The binder covered a largely helical surface of a bacterial C4-type zinc ribbon domain-containing protein, where phenylalanines and isoleucines lay between charged residues and an adjoining loop. It was a 94-residue minibinder that met this surface mainly through helices 1, 4 and 5. Every structure and binding outcome described here was predicted by computation, not measured.

Target sequence: MNPKIETLRSLEEFDHILRDIENEHYQVAGFKIVKPSSEFIKIAEKGRAKLTKKIDPRILAQYERIMKRYGGRVVVQVIHEFCGGCYVKLPSELAARCRTELVTCPNCGRFLYYVK

Starting binder: NSPAERAALAYTTTRFFLALLWIILDRMEKRAEGEERRMVQELKRLVEELGRDISPENFRKVRKKAEEYKRKYPDAYKRYIVEFFLDSAEEAAQ

Backbone model:
């Protein structure tokens, strides 16, 4: 799998979890979460920066744009040559390229990856 | 900030990173099967124990199991950024 895609998938997991924690919509076993401290937020922001500084600024900007537009599912799997985000059929050549290259869906702009 | 205030913040920050680690492990468990799932379940239990009693010994137990998991399932370990959350929790606890 493309290292750039792995980094973007990690960034999306990070952003997902931070959003869930901030919204206080869950109970975690033994971890009563009421509200993140300002110190937690500072540490989390520094940790996010470590991930994002490894990312080409143009790629990061597109990630942020797609995240803002859809609220998640920015990095999606290709399923039977379909975009896993918008479910549009991809050109077979494009679907093949996502095995080795950083590729985006021409319809929705999401980042594509292939597993297995 | 006083030493007592810094200690309280460190404790709180550590617990938030442990909660994030637990959530990541929970997502990993739902996607895992067989032996991998059992290893993730054990990691979850050790993280819960660490959250109840933050100590170097309990960090060592989690770290040891995490290293075992990393050796067998390096792609999942990296994808879910397990090391980052564990490192962040431990760093905050210092």
């Amino acid at each position: 799998m493309n290292p750039k895609i792995e980094t973007l998938r990690s960034l999306e997991e990070f952003d997902h979890i931070l959003r869930d924690i901030e919204n206080e919509h869950y109970q975690v076993a033994g971890f009563k979460i009421v509200k993140p401290s300002s110190e937690f937020i500072k540490i989390a922001e520094k940790g996010r920066a470590k991930l994002t500084k490894k990312i080409d600024p143009r790629i990061l900007a597109q990630y942020e744009r797609i995240m803002k537009r859809y609220g998640g599912r920015v990095v999606v799997q290709v399923i039977h040559e379909f975009c896993g985000g918008c479910y549009v059929k991809l050109p077979s050549e494009l679907a093949a390229r996502c095995r080795t290259e950083l590729v985006t869906c021409p319809n929705c702009g999401r980042f594509l990856y292939y597993v297995k | 900030n006083s030493p007592a205030e810094r200690a309280a913040l460190a404790y709180t920050t550590t617990r938030f990173f442990l909660a994030l680690l637990w959530i990541i492990l929970d997502r990993m468990e739902k996607r895992a099967e067989g032996e991998e799932r059992r290893m993730v379940q054990e990691l979850k239990r050790l993280v819960e124990e660490l959250g109840r009693d933050i100590s170097p010994e309990n960090f060592r137990k989690v770290r040891k199991k995490a290293e075992e998991y990393k050796r067998k399932y390096p792609d999942a370990y990296k994808r879910y950024i397990v090391e980052f959350f564990l490192d962040s929790a431990e760093e905050a606890a210092q």

Each step mutated the template, meaning the best design so far, which at first was the starting binder.

## Step 1: positions 27, 79, 81 and 84

The binder received asparagine in place of Arg27, glutamine in place of Arg79, alanine in place of Ile81 and leucine in place of Phe84. Arg27 had formed a salt bridge with target Glu13 and a hydrogen bond with target His16, while the others touched target Arg9, Ser10, Phe14 and Gly47. Together, the mutations were predicted to render the binder less potent at binding. No reliable pose emerged, though losing the salt bridge or the aromatic ring may have mattered.

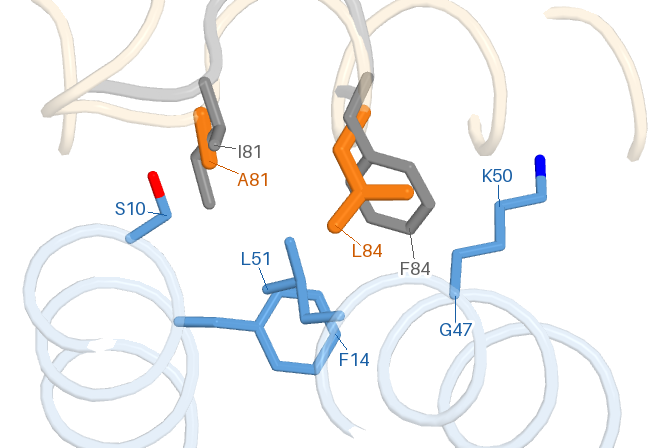
Leucine in place of Phe84 and alanine in place of Ile81 near target Ser10, Phe14 and Gly47, with old side chains gray, new ones orange and target residues blue. Only one of the repeated predictions is pictured each time, with dashes for its possible hydrogen bonds; only those that persist from model to model count as bonds in the text.

## Step 2: position 17

Arginine went in place of Phe17, a helix 1 residue resting on target Phe40 and Ile43. This variant was expected to bind less avidly than the template. Its placement was uncertain, but a charged group probably suited that hydrophobic patch poorly.

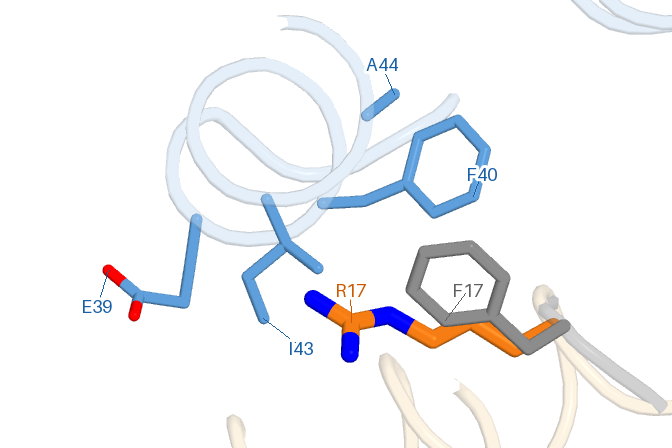
Arginine in place of Phe17, overlaid on the template's pose beside target Phe40 and Ile43.

## Step 3: positions 22 and 79

Isoleucine in place of Trp22 accompanied glutamate in place of Arg79. The tryptophan had covered target Val28, Ala29 and Phe31, and the arginine had met target Arg9 and Ser10. The predicted outcome was a looser binder than the template. The new contacts could not be established; isoleucine may have been too small to substitute for the broad indole ring, but neither mutation was tested alone.

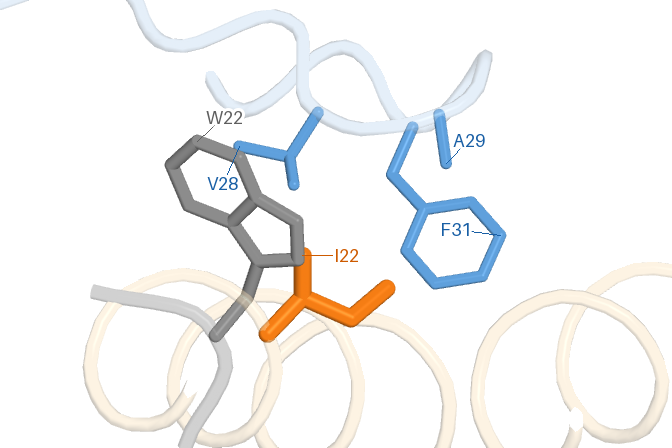
Isoleucine in place of Trp22, with target Val28, Ala29 and Phe31.

## Step 4: positions 20, 22, 27 and 79

This step put tryptophan in place of Leu20, tyrosine in place of Trp22, isoleucine in place of Arg27 and tyrosine in place of Arg79. Leu20 had touched target Ile17, Ile21 and Phe40, and the others made the contacts described above. In modelled binding, the variant was impaired.

Trp20 lay against target Ile21 and Ile33, while Tyr22 kept target Val28 and Ala29 but missed Phe31. Ile27 and Tyr79 found no lasting partners, and binder Phe85 left target Phe14. The lost salt bridge and aromatic packing were plausible causes.

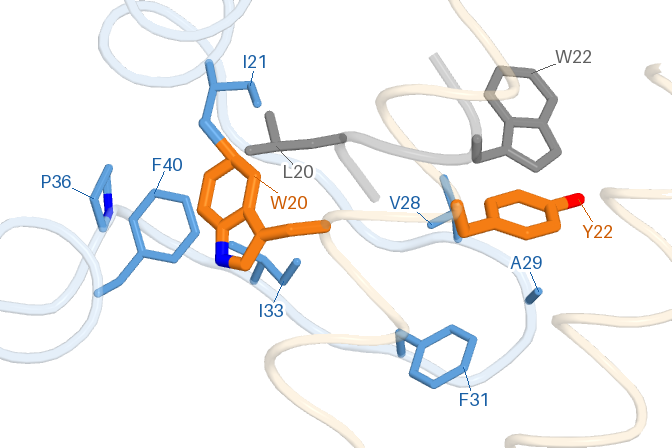
Tryptophan in place of Leu20 and tyrosine in place of Trp22, with target Ile21, Val28, Phe31 and Ile33.

## Step 5: position 84

Histidine went in place of Phe84, which had reached from helix 5 to target Phe14 and Gly47. The mutation was predicted to make binding far less potent. No dependable pose resulted. Since histidine is also aromatic, the site probably needed phenylalanine's larger, less polar ring.

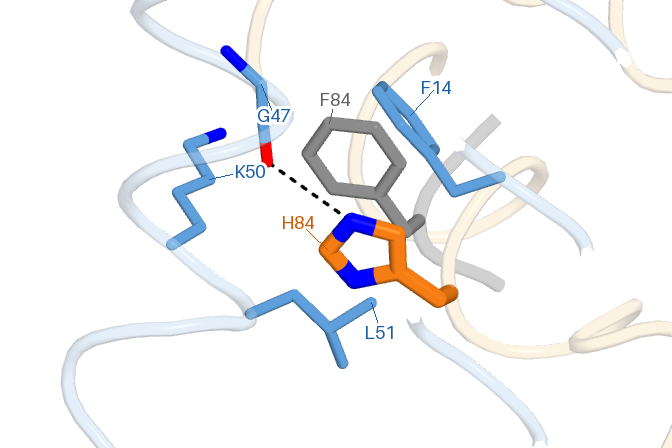
Histidine in place of Phe84, with target Phe14 and Gly47.

## Step 6: position 80

Phenylalanine went in place of Tyr80, a helix 4 residue lying against target Glu13. The variant was expected to bind about as avidly as the template, which was retained. Phe80 kept that contact, suggesting that the hydroxyl contributed little.

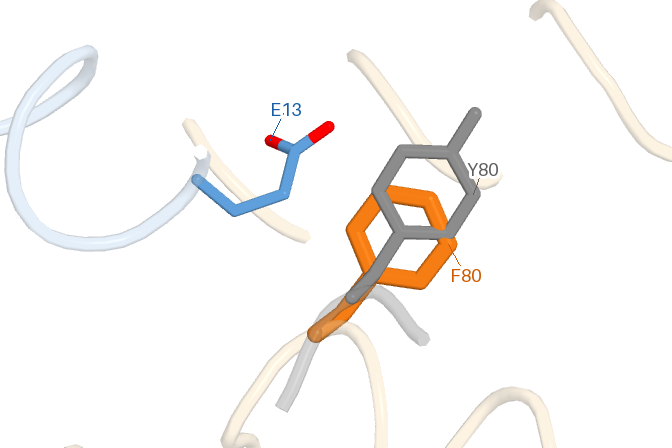
Phenylalanine in place of Tyr80, beside target Glu13.

## Step 7: positions 51 and 84

Methionine in place of Gly51, which grazed target Phe31 from helix 2, came with glutamine in place of Phe84, the partner of target Phe14 and Gly47. The computed result was a much looser binder. It had no trustworthy pose, but another polar replacement at position 84 fitted the explanation in step 5. The methionine's share was unknown.

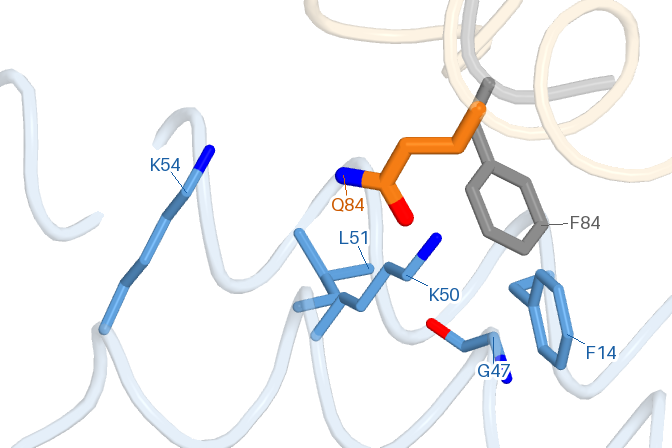
Glutamine in place of Phe84, with target Phe14, Gly47 and Leu51.

## Step 8: positions 27 and 81

The binder took alanine in place of Arg27, which had engaged target Glu13, His16 and Ile17, and methionine in place of Ile81, a loop residue against target Ser10 and Phe14. Predicted binding was severely impaired. The arrangement of the complex remained uncertain, but alanine could not supply the salt bridge, a likely part of the cost.

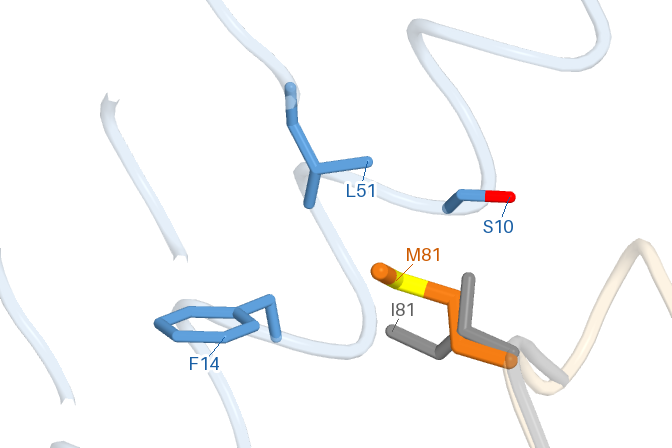
Methionine in place of Ile81, overlaid on the template's pose near target Ser10 and Phe14.

## Step 9: position 79

Threonine went in place of Arg79, which sat near the like charge of target Arg9 and hydrogen-bonded through its backbone to target Ser10. The mutation left the binder neither more nor less potent in the prediction, and was not kept.

Thr79 made no persistent contact. Binder Tyr77 picked up target Arg9, binder Tyr80 moved from target Glu13 to Gly47 and Leu51, and binder Phe85 lost target Phe14. Reduced repulsion and new contacts may have balanced the losses.

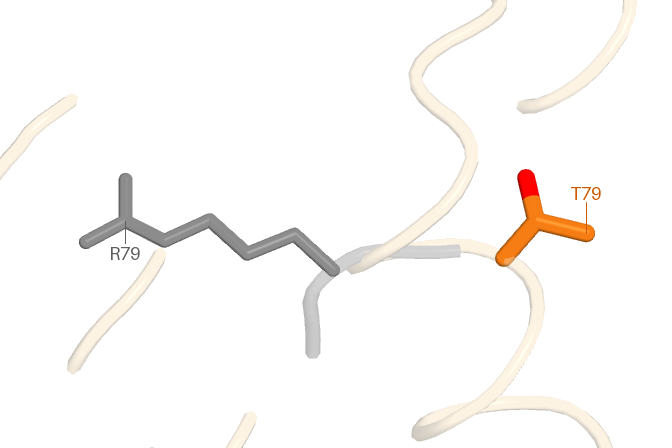
Threonine in place of Arg79, with the old binder overlaid on the new pose.

## Step 10: positions 27 and 47

Methionine in place of Arg27, the partner of target Glu13, was paired with tyrosine in place of Val47, which only brushed target Phe31. This binder was expected to bind far less avidly than the template. It could not be placed reliably. Methionine offered length without charge, which may have been the problem, although the bulky tyrosine could also have interfered.

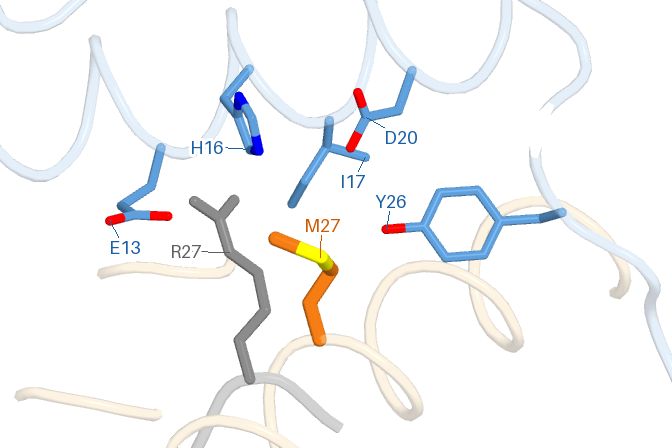
Methionine in place of Arg27, with target Glu13, His16 and Ile17.

## Step 11: positions 19 and 79

Histidine went in place of Ala19, which nestled against target Phe31 and Ile33, and glutamine in place of Arg79, beside target Arg9 and Ser10. The prediction was a looser binder than the template. No clear pose emerged. Because position 79 had tolerated threonine, crowding by histidine seemed the likelier cause.

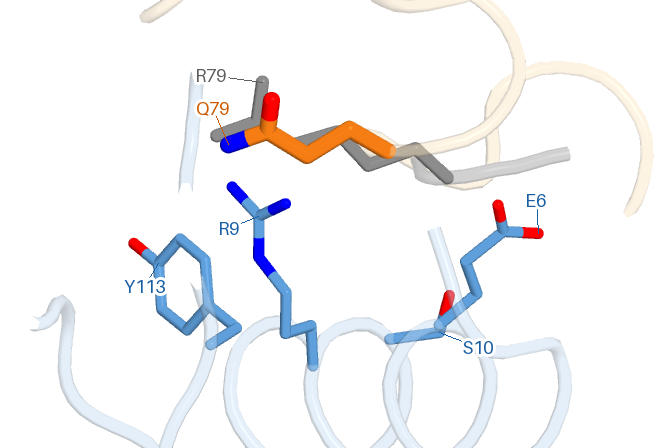
Glutamine in place of Arg79, with target Arg9 and Ser10.

## Step 12: positions 18 and 27

This step put glutamine in place of Leu18, which leaned on target Phe31, and lysine in place of Arg27, which bonded to target Glu13 and His16. Computed binding was greatly impaired, and the new contacts were uncertain. Keeping the positive charge was not enough here, perhaps because lysine lacked arginine's hydrogen-bonding geometry, or because glutamine covered the target's ring poorly.

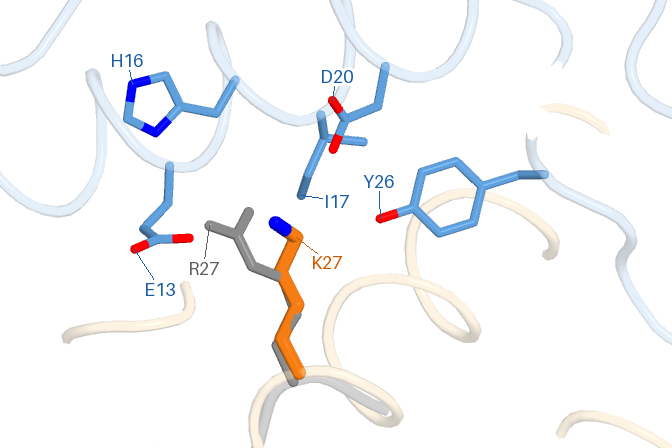
Lysine in place of Arg27, with target Glu13, His16 and Asp20.

## Step 13: positions 20 and 84

Asparagine in place of Leu20 joined leucine in place of Phe84. The former site had touched target Ile17, Ile21 and Phe40, the latter target Phe14 and Gly47. The pair was predicted to render the binder far less potent at binding. Without a credible pose the cause stayed open, though the result matched the other losses of the Phe84 ring.

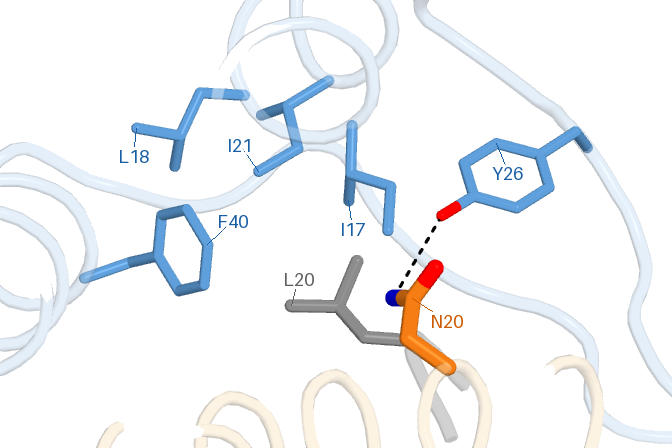
Asparagine in place of Leu20, with target Ile17, Ile21 and Phe40.

## Step 14: positions 15, 27, 48 and 51

The mutations were tyrosine in place of both Arg15 and Arg27, aspartate in place of Glu48 and leucine in place of Gly51. Arg15 had hydrogen-bonded to the backbone of target Gly30, Arg27 had paired with target Glu13, and the helix 2 residues bordered target Ala29 and Phe31. The variant was expected to bind much less avidly than the template. Its pose was unresolved, and the missing salt bridge was only one possible cause.

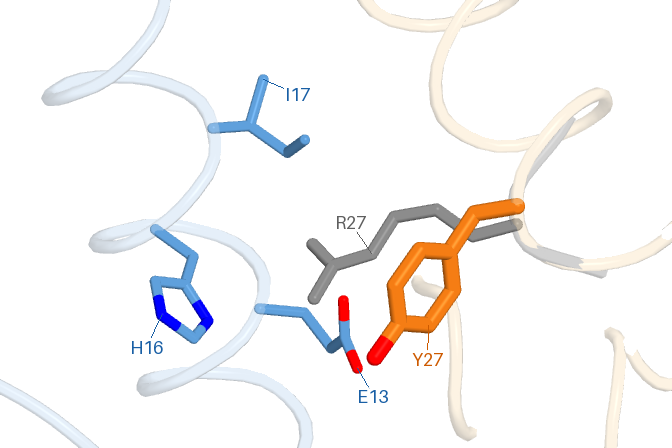
Tyrosine in place of Arg27, overlaid on the template's pose beside target Glu13, His16 and Ile17.

## Step 15: position 9

Alanine went in place of Leu9, which skimmed target Ser37 and Glu39. Predicted binding was on par with the template, which stayed unchanged. Ala9 held no stable contact, and the pose shifted: binder Phe16, for example, traded target Ile33 and Pro36 for Ile43. The leucine was probably too peripheral to matter much.

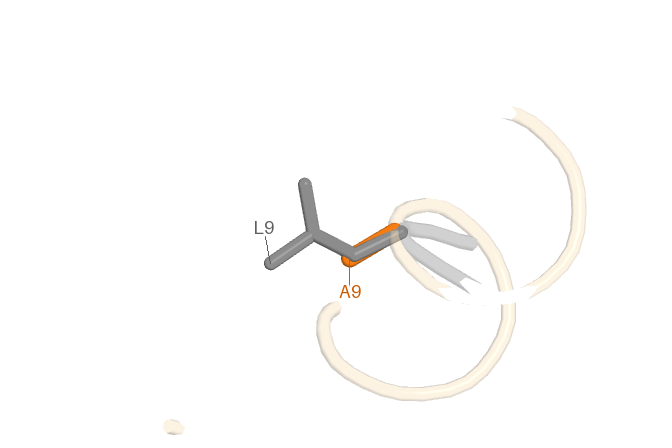
Alanine in place of Leu9, with the old binder overlaid on the new pose.

## Step 16: position 16

Glutamate went in place of Phe16, which had lain against target Ile33, Lys35, Pro36 and Phe40. In predicted binding the variant was improved, and it became the template.

Glu16 still touched target Ile33, Pro36 and Phe40, and now hydrogen-bonded to both the backbone and side chain of target Ser37. The carboxylate apparently satisfied polar groups in this loop that a phenyl ring could not, outweighing a little lost packing at binder Ala19 and Ile23.

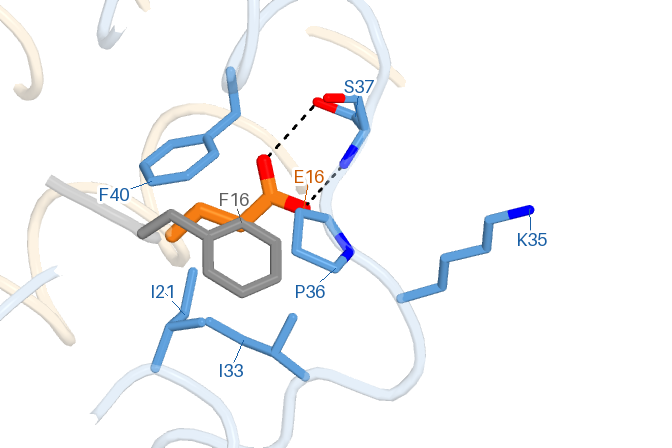
Glutamate in place of Phe16, with target Ile33, Pro36, Ser37 and Phe40.

## Step 17: positions 20 and 81

The Glu16 template received arginine in place of Leu20, which touched target Ile17, Ile21 and Phe40, and serine in place of Ile81, which touched target Ser10 and Phe14. These mutations were predicted to render the binder far more potent at binding, and both were carried forward.

Arg20 retained target Ile17 and Phe40, and Ser81 retained target Phe14. Binder Phe84 gained target Ala44, although binder Arg15 lost its hydrogen bond and binder Lys78 approached the like-charged target Lys54. A smaller loop residue may have let helix 5 settle closer, but neither mutation was isolated, and the contacts did not explain so large a gain.

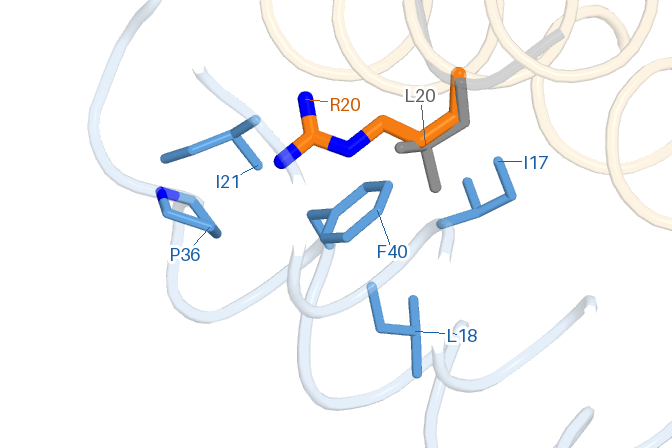
Arginine in place of Leu20, with target Ile17, Ile21 and Phe40.

## Step 18: positions 15, 20, 24 and 47

This step put glutamine in place of Arg15, alanine in place of both Arg20 and Ile24, and threonine in place of Val47. Arg15 and Val47 had grazed target Phe31, Arg20 had met target Ile17 and Phe40, and Ile24 had met target Ile17. The variant was expected to bind more avidly than the template, and replaced it.

Ala20 kept target Phe40, Ala24 kept target Ile17, and Gln15 and Thr47 stayed marginal. Binder Ala19 gained target Tyr26, while binder Arg31 lost a salt bridge to target Glu13. Smaller side chains may have seated helix 1 more snugly, though no single mutation could be credited.

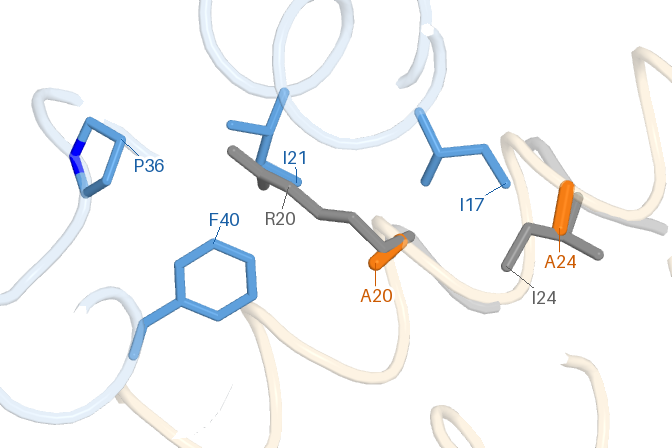
Alanine in place of both Arg20 and Ile24, with target Ile17, Ile21 and Phe40.

## Step 19: positions 17, 79, 84 and 85

The binder took alanine in place of Phe17, isoleucine in place of Arg79, histidine in place of Phe84 and tyrosine in place of Phe85. Phe17 had covered target Phe40 and Ile43, and Arg79 target Arg9 and Glu13. Phe84 had spanned target Phe14, Ile43, Ala44 and Gly47, and Phe85 target Phe14 and Ile17. The computed outcome was a far looser binder than the template.

Ala17 scarcely reached target Phe40, Ile79 kept only target Arg9, and His84 only target Phe14, whereas Tyr85 preserved the old contacts. Thinner hydrophobic packing at positions 17 and 84 was the likely cause, consistent with steps 2 and 5.

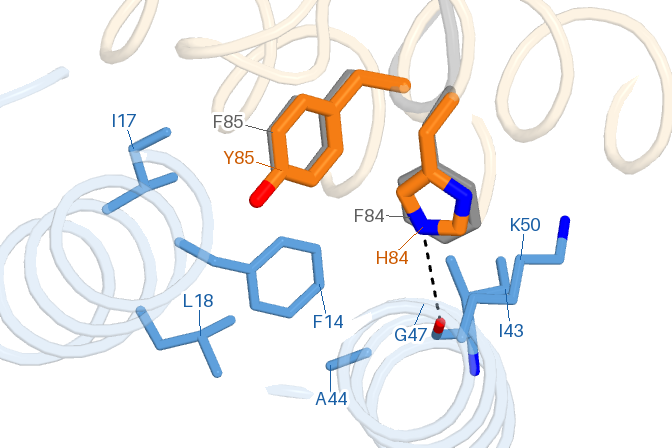
Histidine in place of Phe84 and tyrosine in place of Phe85, with target Phe14, Ile17, Ile43 and Ala44.

## The resulting design and the target's preferences

The best design came from step 18 and was predicted to bind far better than the start, with a confidently modelled interface. Its new residues were Gln15, Glu16, Ala20, Ala24, Thr47 and Ser81.

Final binder: NSPAERAALAYTTTQEFLAALWIALDRMEKRAEGEERRMVQELKRLTEELGRDISPENFRKVRKKAEEYKRKYPDAYKRYSVEFFLDSAEEAAQ

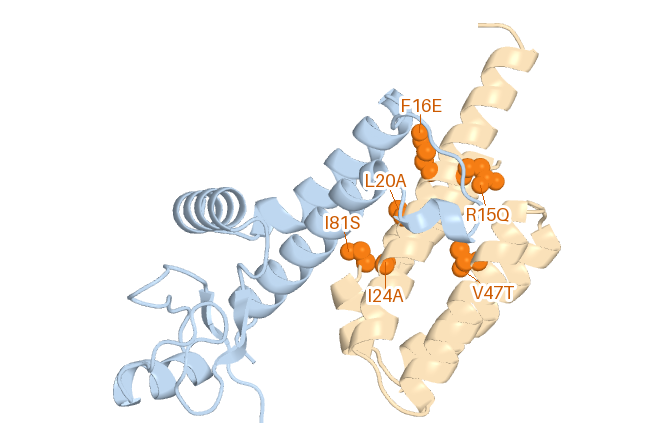
The final complex, with the target pale blue, the binder pale orange and side chains that differ from the start as orange spheres.

The predictions favored large aromatic side chains over the target's hydrophobic surface. The clearest cases were binder Phe17, on target Phe40 and Ile43, and binder Phe84, between target Phe14 and the helix bearing Ala44. Binder Trp22 over target Val28, Ala29 and Phe31 was supported only by combined mutations, and binder Leu18, Ile23 and Phe85 filled out the packing.

They also favored polar anchors along helix 1: glutamate at 16 for target Ser37 and, on evidence from combinations, arginine at 27 for target Glu13. Small residues at binder positions 19, 20, 24 and 81 suited the best model, while positions 9, 79 and 80 tolerated the single changes tried. The predictions argued against polar or smaller replacements for binder Phe17 and Phe84 and, less directly, against giving up Arg27, shrinking Trp22 or adding bulk at positions 19, 47 and 51 beside target Phe31.